Designing a minibinder against a DUF937 domain-containing protein

A phenylalanine on one of the target's helices is the landmark of this site, with leucines, alanines and glycines around it and glutamines and a histidine nearby. The target is a DUF937 domain-containing protein from Pseudomonadota, possibly just one domain of it, and the binder is a helical protein of 80 residues. All structures and binding effects here are computed, and would need experiments to confirm them.

Target sequence: MGLLDSLVGGAVGAGLAVAAQRILEQHGGVQGVVNQMQQHGLGDTVRSWVSTGPNLPITAEQIHQVFGSGTIDEIARRAGMNPQQLTQQLAQFFPQAIDHLTPNGQVPPSNPAT

Starting binder: SSPREQARRIAKKALEEAMRRADGIKDEEKREAKKRFAEAHISFQEKRMVEELEESEDKEKVKEAYREQFEDFIENLVAN

Co-folded model of the target and the binder:
């Protein structure tokens, strides 16, 4: 059932992008997310996403520890999505999102960013 | 054509539209951030689309779901 649950990925993807953007906005962009992860003991993890090289993974539990569940639950509820599934997708997507948003291994300034 | 080729065509079309819409953003820093986020999202979704196409009995339903998702994504991308 886990693999078959992912067969609705197209519908889940819209909620994923919204959740990722909202988390970035709530924390002051990429720099804020970096700071938040460092405060929760995930400094090495987020540095791997910023640097040029392999990305260390983050778990769904760690997503909840760092960012809480409120925004994720709200977006999942509005989109008719399973909040645990959305959290798992965020854990898979967030490393790639941060990597793309930090070109040349550079964190953009703390201006509001998307 | 293969699931990889089908997914690539859909993702390429979505990315081209996202870039075209983002080009309308006047603030250079915001424009670049939106483009990079679109690249990340659409690339991630292309991989998931391939997996779903390989497993699905109704491939046209999978493709339509991703087209709709990309349309919604692009509208949200440039509205914010």
């Amino acid at each position: 059932m886990g693999l078959l649950d992912s067969l609705v990925g197209g519908a889940v993807g819209a909620g994923l992008a919204v959740a990722a953007q909202r988390i970035l906005e709530q924390h002051g962009g990429v720099q804020g997310v970096v700071n938040q992860m460092q405060q929760h003991g995930l400094g090495d993890t987020v540095r791997s996403w910023v640097s040029t090289g392999p990305n260390l993974p983050i778990t769904a539990e760690q997503i909840h520890q760092v960012f809480g569940s409120g925004t994720i639950d709200e977006i999942a509820r509005r989109a008719g999505m399973n909040p645990q599934q959305l959290t798992q997708q965020l854990a898979q997507f967030f490393p790639q999102a941060i990597d793309h948003l930090t070109p040349n291994g550079q964190v953009p300034p703390s201006n509001p960013a998307t | 054509s293969s699931p990889r080729e089908q997914a690539r065509r859909i993702a390429k079309k979505a990315l081209e539209e996202a870039m075209r819409r983002a080009d309308g953003i006047k603030d250079e820093e915001k424009r670049e951030a939106k483009k990079r986020f679109a690249e990340a999202h659409i690339s991630f979704q292309e991989k998931r689309m391939v997996e779903e196409l390989e497993e699905s009995e109704d491939k046209e339903k999978v493709k339509e779901a991703y087209r709709e998702q990309f349309e919604d994504f692009i509208e949200n991308l440039v509205a914010n």

The binder's second helix supplies most of the starting interface, with Phe37, Ala40, His41 and Phe44 gathered around target Phe93. Its third helix lies along the target between Gly9 and Gln21. Each step changes the current lead, the best design so far, which at first is the starting binder. Substitutions are always in the binder.

Step 1. Phe37 to Leu is combined with Tyr66 to Asn. Phe37 rests against target Ala17, Ala20, Gln21, Phe93 and Leu101, while Tyr66 covers target Gly9 and Gly10. The pair is predicted to be strongly deleterious, and no reliable binding arrangement emerges. Losing two aromatic rings probably leaves nonpolar surface uncovered, though the cost cannot be divided between them.

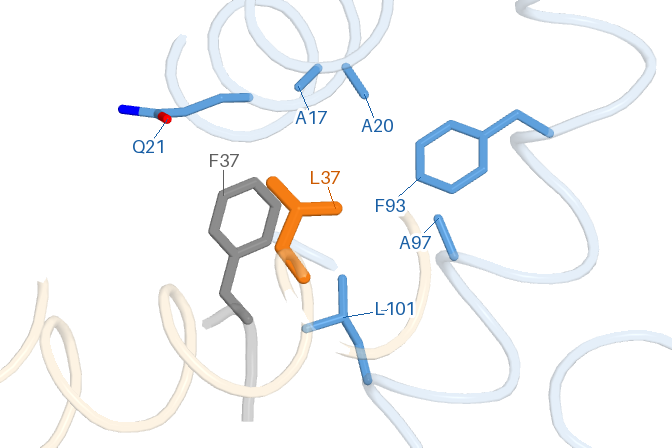
Phe37 to Leu near target Ala17, Phe93 and Leu101, with the old side chain gray, the new one orange and target residues blue. Each close-up shows one of several predicted models, with close polar atoms joined by dashes; some don't hold up in repeat predictions, and the text doesn't count them.

Step 2. Ala40 to Val comes with Glu52 to Asp. Ala40 sits against target Phe93, Gln96 and His100 and makes a backbone hydrogen bond with Gln96. Glu52 lies by target Ser6 and Gly9, hydrogen bonding to the Gly9 backbone. The modelled interaction gets much weaker, and the binder's placement becomes uncertain. Valine may crowd its site, or the shorter aspartate may fall short of its partner.

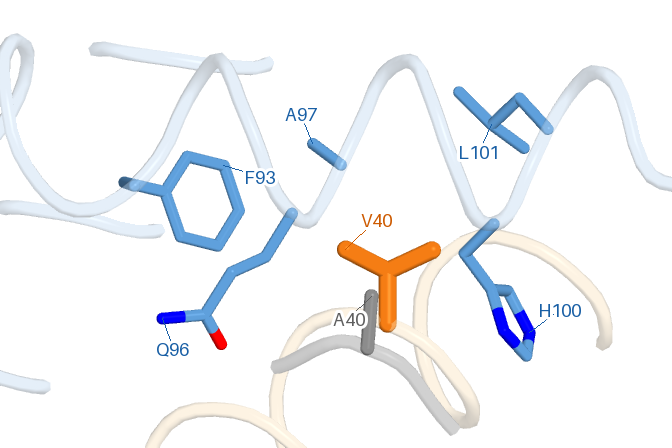
Ala40 to Val among target Phe93, Gln96, Ala97 and His100.

Step 3. The substitutions are Phe44 to His and Glu52 to Leu. Phe44 contacts target Leu16, Gln92 and Phe93, and Glu52 bonds to the target backbone at Gly9. Together they are predicted to be very harmful, leaving no dependable model of the complex. Histidine brings polarity to a largely oily patch and a leucine side chain cannot hydrogen bond, so either could be responsible.

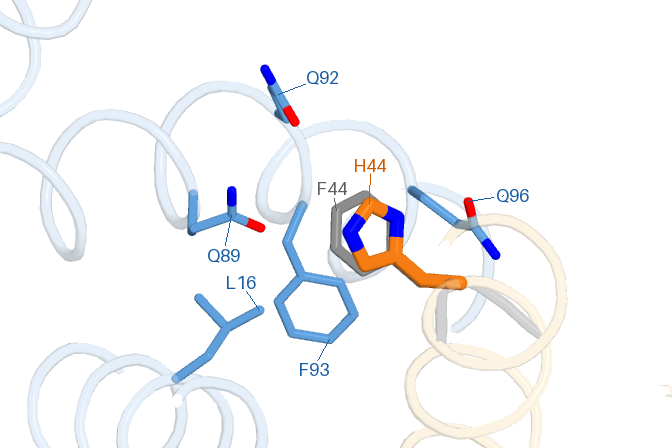
Phe44 to His, overlaid on the earlier design's pose, beside target Leu16, Gln92 and Phe93.

Step 4. Asn76 to Asp alters a third-helix residue that hydrogen bonds to target Gln21. This is predicted to be harmful. Asp76 keeps no lasting contact with the target. The two side chains are nearly the same shape, so the likely cause is the exchange of a neutral amide, which can donate a hydrogen bond, for a charged group that only accepts.

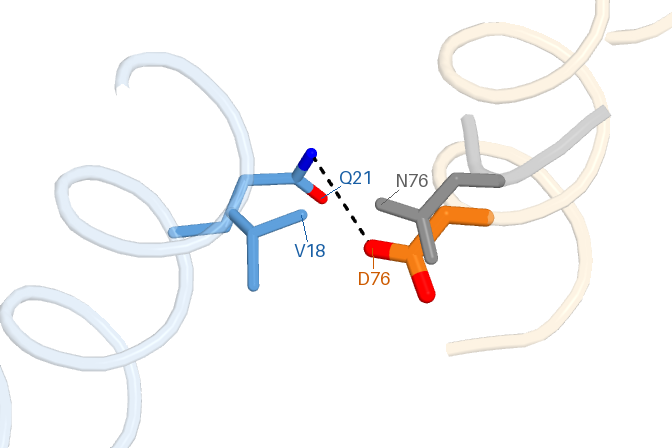
Asn76 to Asp near target Val18 and Gln21.

Step 5. Ala40 to Pro and Ser43 to Lys change neighbors on the second helix, both hydrogen bonded to target Gln96, with Ala40 also touching Phe93 and His100. The predicted effect is severely deleterious, and the binder finds no convincing position. Proline lacks a backbone NH and tends to bend a helix, while lysine is far longer than serine. Both could disturb the fit around Gln96.

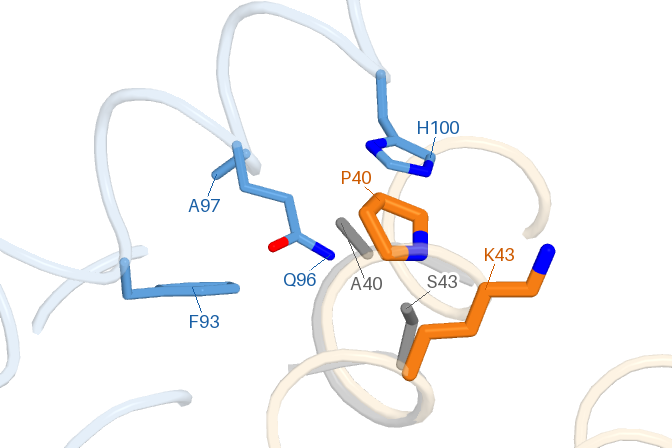
Ala40 to Pro and Ser43 to Lys, overlaid on the earlier design's pose, facing target Phe93, Gln96 and His100.

Step 6. Glu52 to His is a single substitution at the residue that meets target Ser6 and the Gly9 backbone. The modelled interaction weakens sharply, to the point that no contacts can be assigned with confidence. A ring probably cannot reproduce the reach and hydrogen bonding of glutamate, an explanation that would also fit the aspartate and leucine variants.

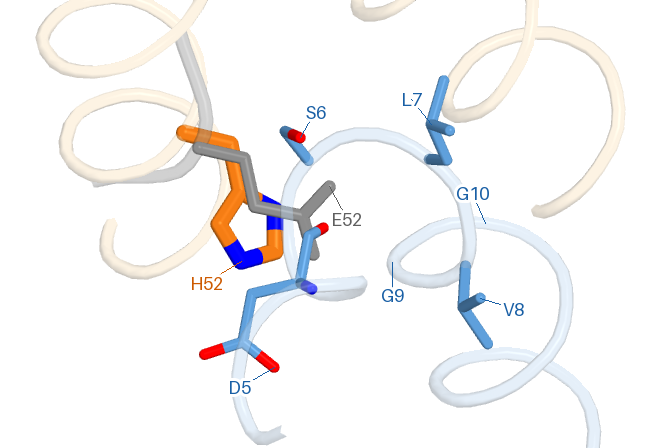
Glu52 to His beside the target stretch from Asp5 to Gly10.

Step 7. Lys34 to Leu replaces a second-helix residue that only grazes target Gln21. It is predicted to be highly deleterious, with no trustworthy bound structure. So slight an original contact does not explain the size of the loss.

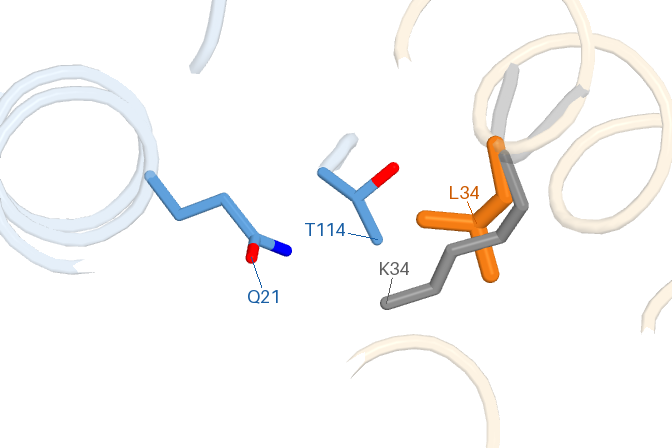
Lys34 to Leu, overlaid on the earlier design's pose, near target Gln21 and Thr114.

Step 8. Arg48 to Gln shortens and neutralizes a side chain that hydrogen bonds to target Gln89. The substitution is predicted to be neutral, and the current lead is kept. Gln48 only brushes Gln89, and binder Phe37 loses contact with target Leu101. The arginine's hydrogen bond apparently adds little, perhaps because water can replace it.

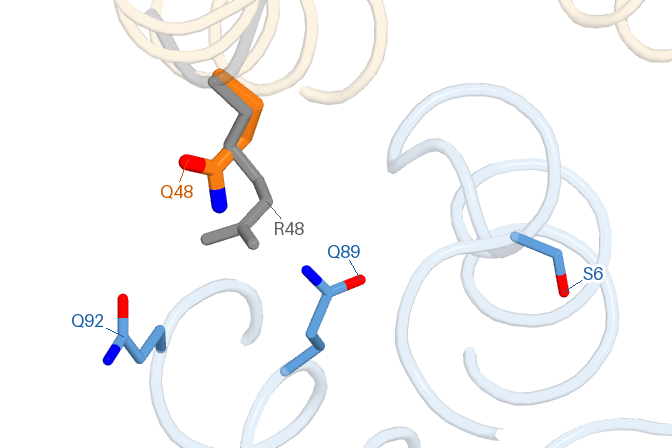
Arg48 to Gln near target Ser6, Gln89 and Gln92.

Step 9. Glu52 to Val puts a short, branched side chain where glutamate touches target Ser6 and bonds to Gly9. The prediction is that this is very harmful. Val52 makes just a glancing contact with target Val8, while binder Tyr66 and Gln69 come away from target Gly10 and Ala14, respectively. Glutamate may therefore help hold this stretch of the target against the binder's third helix.

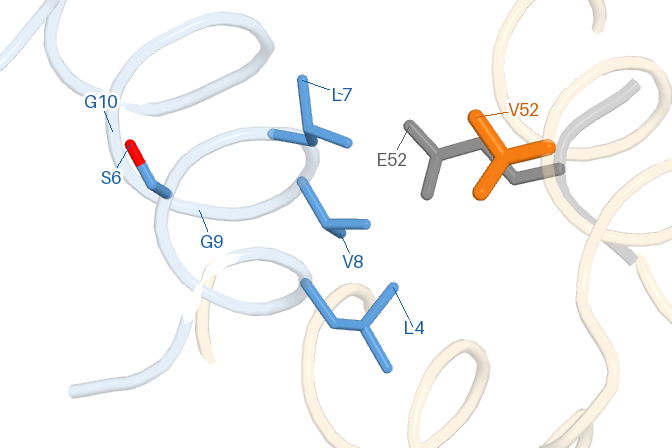
Glu52 to Val alongside target Ser6, Val8, Gly9 and Gly10.

Step 10. Ala40 to His is paired with Arg48 to Asn. The alanine is tucked against target Phe93, Gln96 and His100, and the arginine bonds to target Gln89. Modelled binding becomes far weaker, without a well-defined complex. Since position 48 has already tolerated an amide, the bulky ring at 40 is the likelier cause, although neither is tested alone.

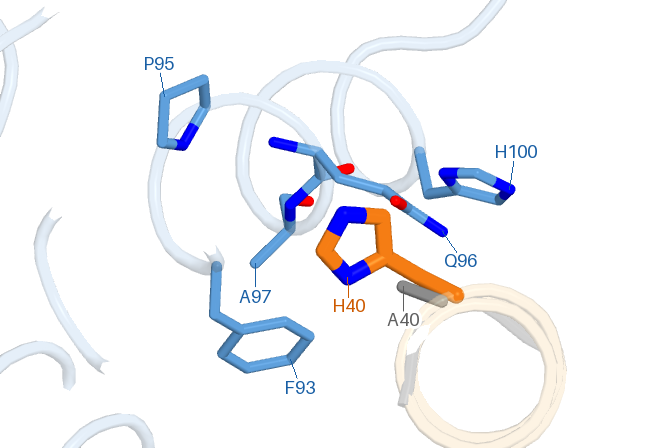
Ala40 to His, overlaid on the earlier design's pose, among target Phe93, Gln96, Ala97 and His100.

Step 11. Glu39 to Arg accompanies Arg48 to Phe. Glu39 has a faint contact with target His100, and Arg48 has its hydrogen bond to target Gln89. This combination is predicted to be strongly deleterious. Arg39 still only skims His100, and Phe48 hardly meets Gln89 and Gln92. Binder His41 loses target Phe93, and binder Tyr66 loses target Gly10. The charge reversal or the new ring may be unsettling the interface while adding little contact.

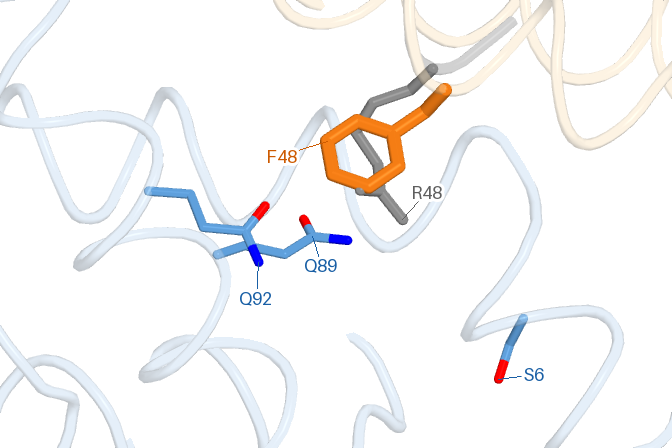
Arg48 to Phe near target Ser6, Gln89 and Gln92.

Step 12. Arg48 to Thr places a small polar residue where arginine reaches to target Gln89. It is predicted to be harmless but no improvement, so it is not carried forward. Thr48 has no consistent partner on the target. As with glutamine, this suggests that the bond to Gln89 is dispensable.

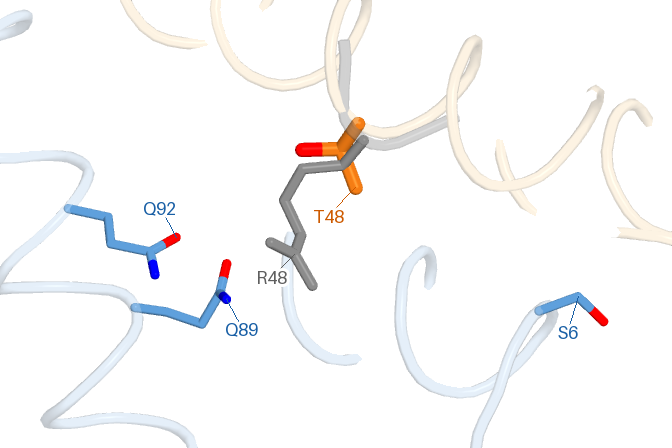
Arg48 to Thr with target Ser6, Gln89 and Gln92.

Step 13. Ala40 to Thr modestly enlarges the side chain facing target Phe93, Gln96 and His100. On its own it is predicted to be severely harmful, and the binder no longer docks convincingly. The helix seems to approach so closely here that there is room for little more than a methyl group. Alanine also favors a helix more than threonine does, and both explanations fit the valine, proline and histidine variants.

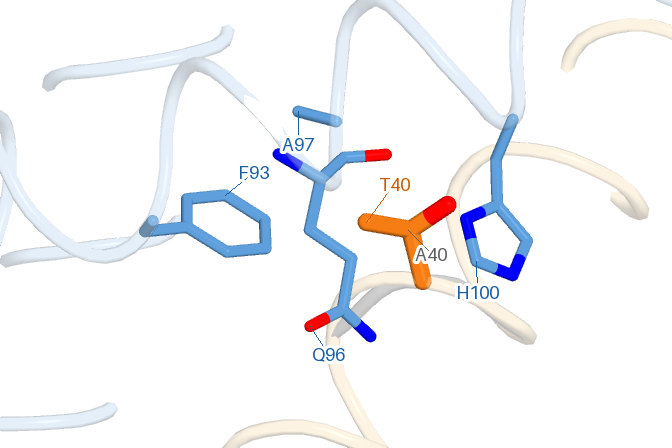
Ala40 to Thr, overlaid on the earlier design's pose, against target Phe93, Gln96, Ala97 and His100.

Step 14. Ser43 to Ala and Phe73 to Tyr remove one hydroxyl and add another. Ser43 hydrogen bonds to target Gln96, and Phe73 leans on target Ala17 from the third helix. The modelled interaction gets much weaker, and the bound geometry is unreliable. The cause could be the missing serine bond, a tyrosine hydroxyl pushed into nonpolar surroundings, or both.

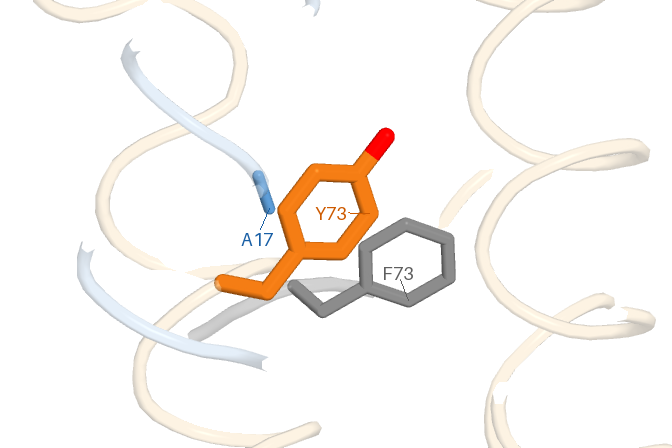
Phe73 to Tyr next to target Ala17.

Step 15. Arg36 to Pro is made with Gln45 to Asn. Arg36 stretches across target His100, Leu101 and Pro103, whereas Gln45 lightly touches target Gly13, Leu16 and Gly9. A strongly deleterious effect is predicted, with no credible placement of the binder. Proline is the more obvious suspect, since it removes a long contacting side chain and strains the helix, but asparagine may contribute.

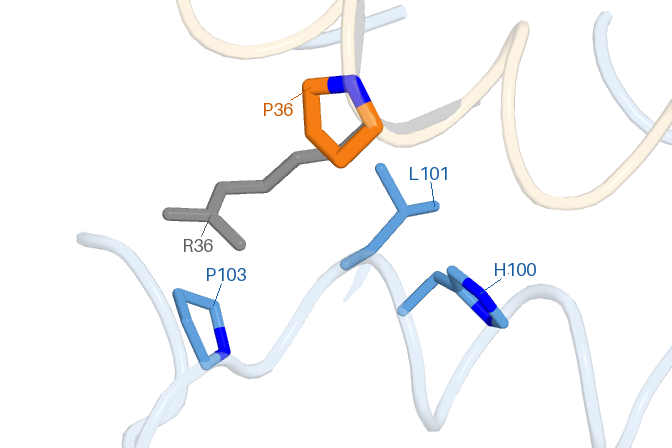
Arg36 to Pro, overlaid on the earlier design's pose, near target His100, Leu101 and Pro103.

Step 16. Glu39 to Leu is combined with His41 to Phe. Glu39 is at the fringe of target His100, and His41 contacts target Gly13, Ala17 and Phe93. The pair is predicted to be beneficial, and this design becomes the current lead. Leu39 settles against His100, and Phe41 keeps the histidine's partners while also reaching target Leu16. Binder Tyr66 and Gln69 give up target Gly10 and Ala14. Better nonpolar coverage plausibly outweighs those losses, though neither substitution can be credited separately.

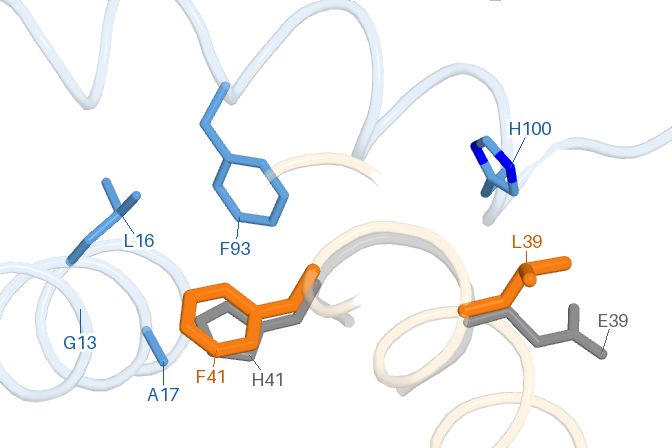
His41 to Phe and Glu39 to Leu with target Gly13, Leu16, Ala17, Phe93 and His100.

Step 17. Phe41 to Ile comes with Arg48 to Leu. In the current lead, Phe41 contacts target Gly13, Leu16, Ala17 and Phe93, and Arg48 only just reaches target Gln89. The modelled interaction is far weaker. The binder shifts, with Ile41 losing Gly13 and Leu48 grazing Gly13, Leu16 and Gln89. Binder Phe37 gains target Leu24, and binder Gln45 bonds to the target backbone at Gly13 and Ala14. However, binder Arg36, Phe37 and Ala40 lose target His100, Ala17 and Gln96, respectively. A flat ring may suit position 41 better than a branched chain, though Leu48 could also drive the shift.

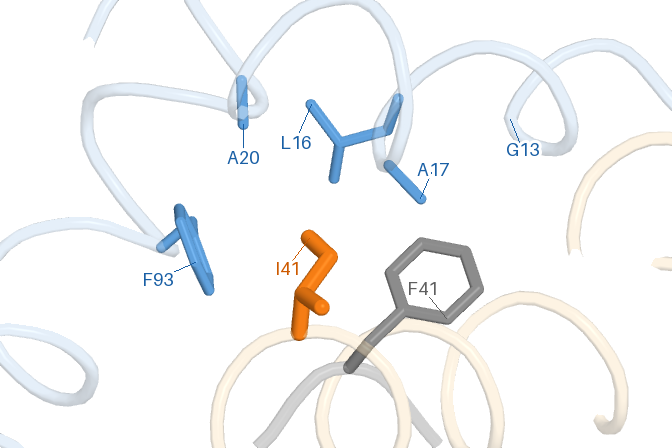
Phe41 to Ile among target Gly13, Leu16, Ala17, Ala20 and Phe93.

Step 18. Ala33 to Tyr enlarges a second-helix residue that scarcely reaches target Leu101. This is predicted to be helpful, and it joins Leu39 and Phe41 in the current lead. Tyr33 lies against Leu101, while binder Ala65 loses a contact with target Val8. The ring probably covers nonpolar surface that alanine is too short to shield.

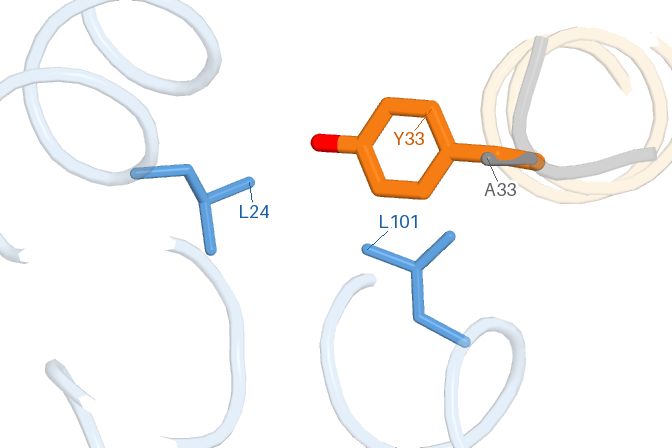
Ala33 to Tyr near target Leu24 and Leu101.

Step 19. Arg48 to Gln is tried together with Glu55 to Ala. Arg48 now rests against target Gln89, and Glu55 has no regular contact with the target. The result is predicted to be neutral, leaving the current lead in place. Gln48 touches Gln89 only lightly and Ala55 stays clear of the target, which suggests that neither original side chain contributes much.

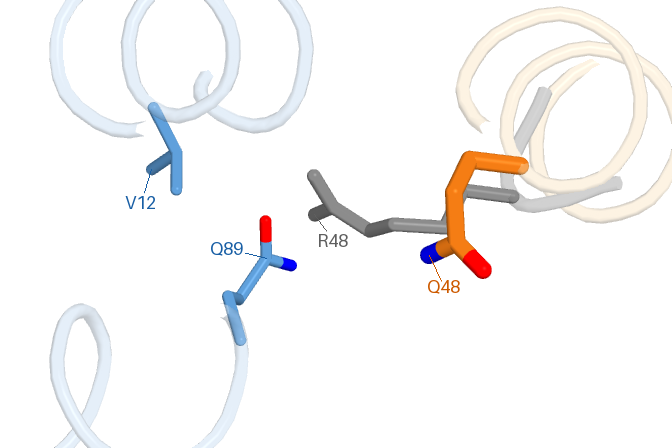
Arg48 to Gln near target Val12 and Gln89.

The best design overall is the one from step 18, carrying Ala33 to Tyr, Glu39 to Leu and His41 to Phe. It is predicted to bind far better than the starting binder, and its interface is modelled with confidence. That model includes a hydrogen bond from binder Glu29 to target Asn111, while binder Glu52, Tyr66, Gln69 and Asn76 are no longer among the main contacts.

Final binder: SSPREQARRIAKKALEEAMRRADGIKDEEKREYKKRFALAFISFQEKRMVEELEESEDKEKVKEAYREQFEDFIENLVAN

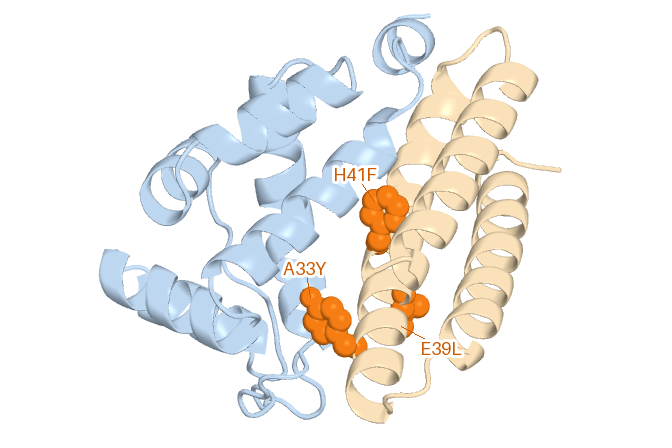
The final complex, with the target pale blue, the binder pale orange and side chains that differ from the start shown as orange spheres.

For this target, the predictions favor a helix that covers Phe93 and the nearby Leu16, Ala17 and Leu101 with aromatic rings. In the binder these are Phe37, Phe41 and Phe44, extended by Tyr33 on Leu101 and supported by Phe73 on Ala17. Position 40 appears to need alanine, flanked by Ser43 bonding to target Gln96 and by the long nonpolar surfaces of Arg36 and Leu39 against target His100. Of these preferences, only Tyr33 and Ala40 rest on single substitutions. The others come from contacts and paired changes.

At the edges, results in the starting design favor keeping Glu52, Asn76 and Lys34, although the contacts do not account for the lysine. Position 48 is more forgiving and accepts the polar residues arginine, glutamine and threonine. The predictions argue against extra bulk at 40, proline in the contacting helix, and smaller or more polar replacements for the central phenylalanines.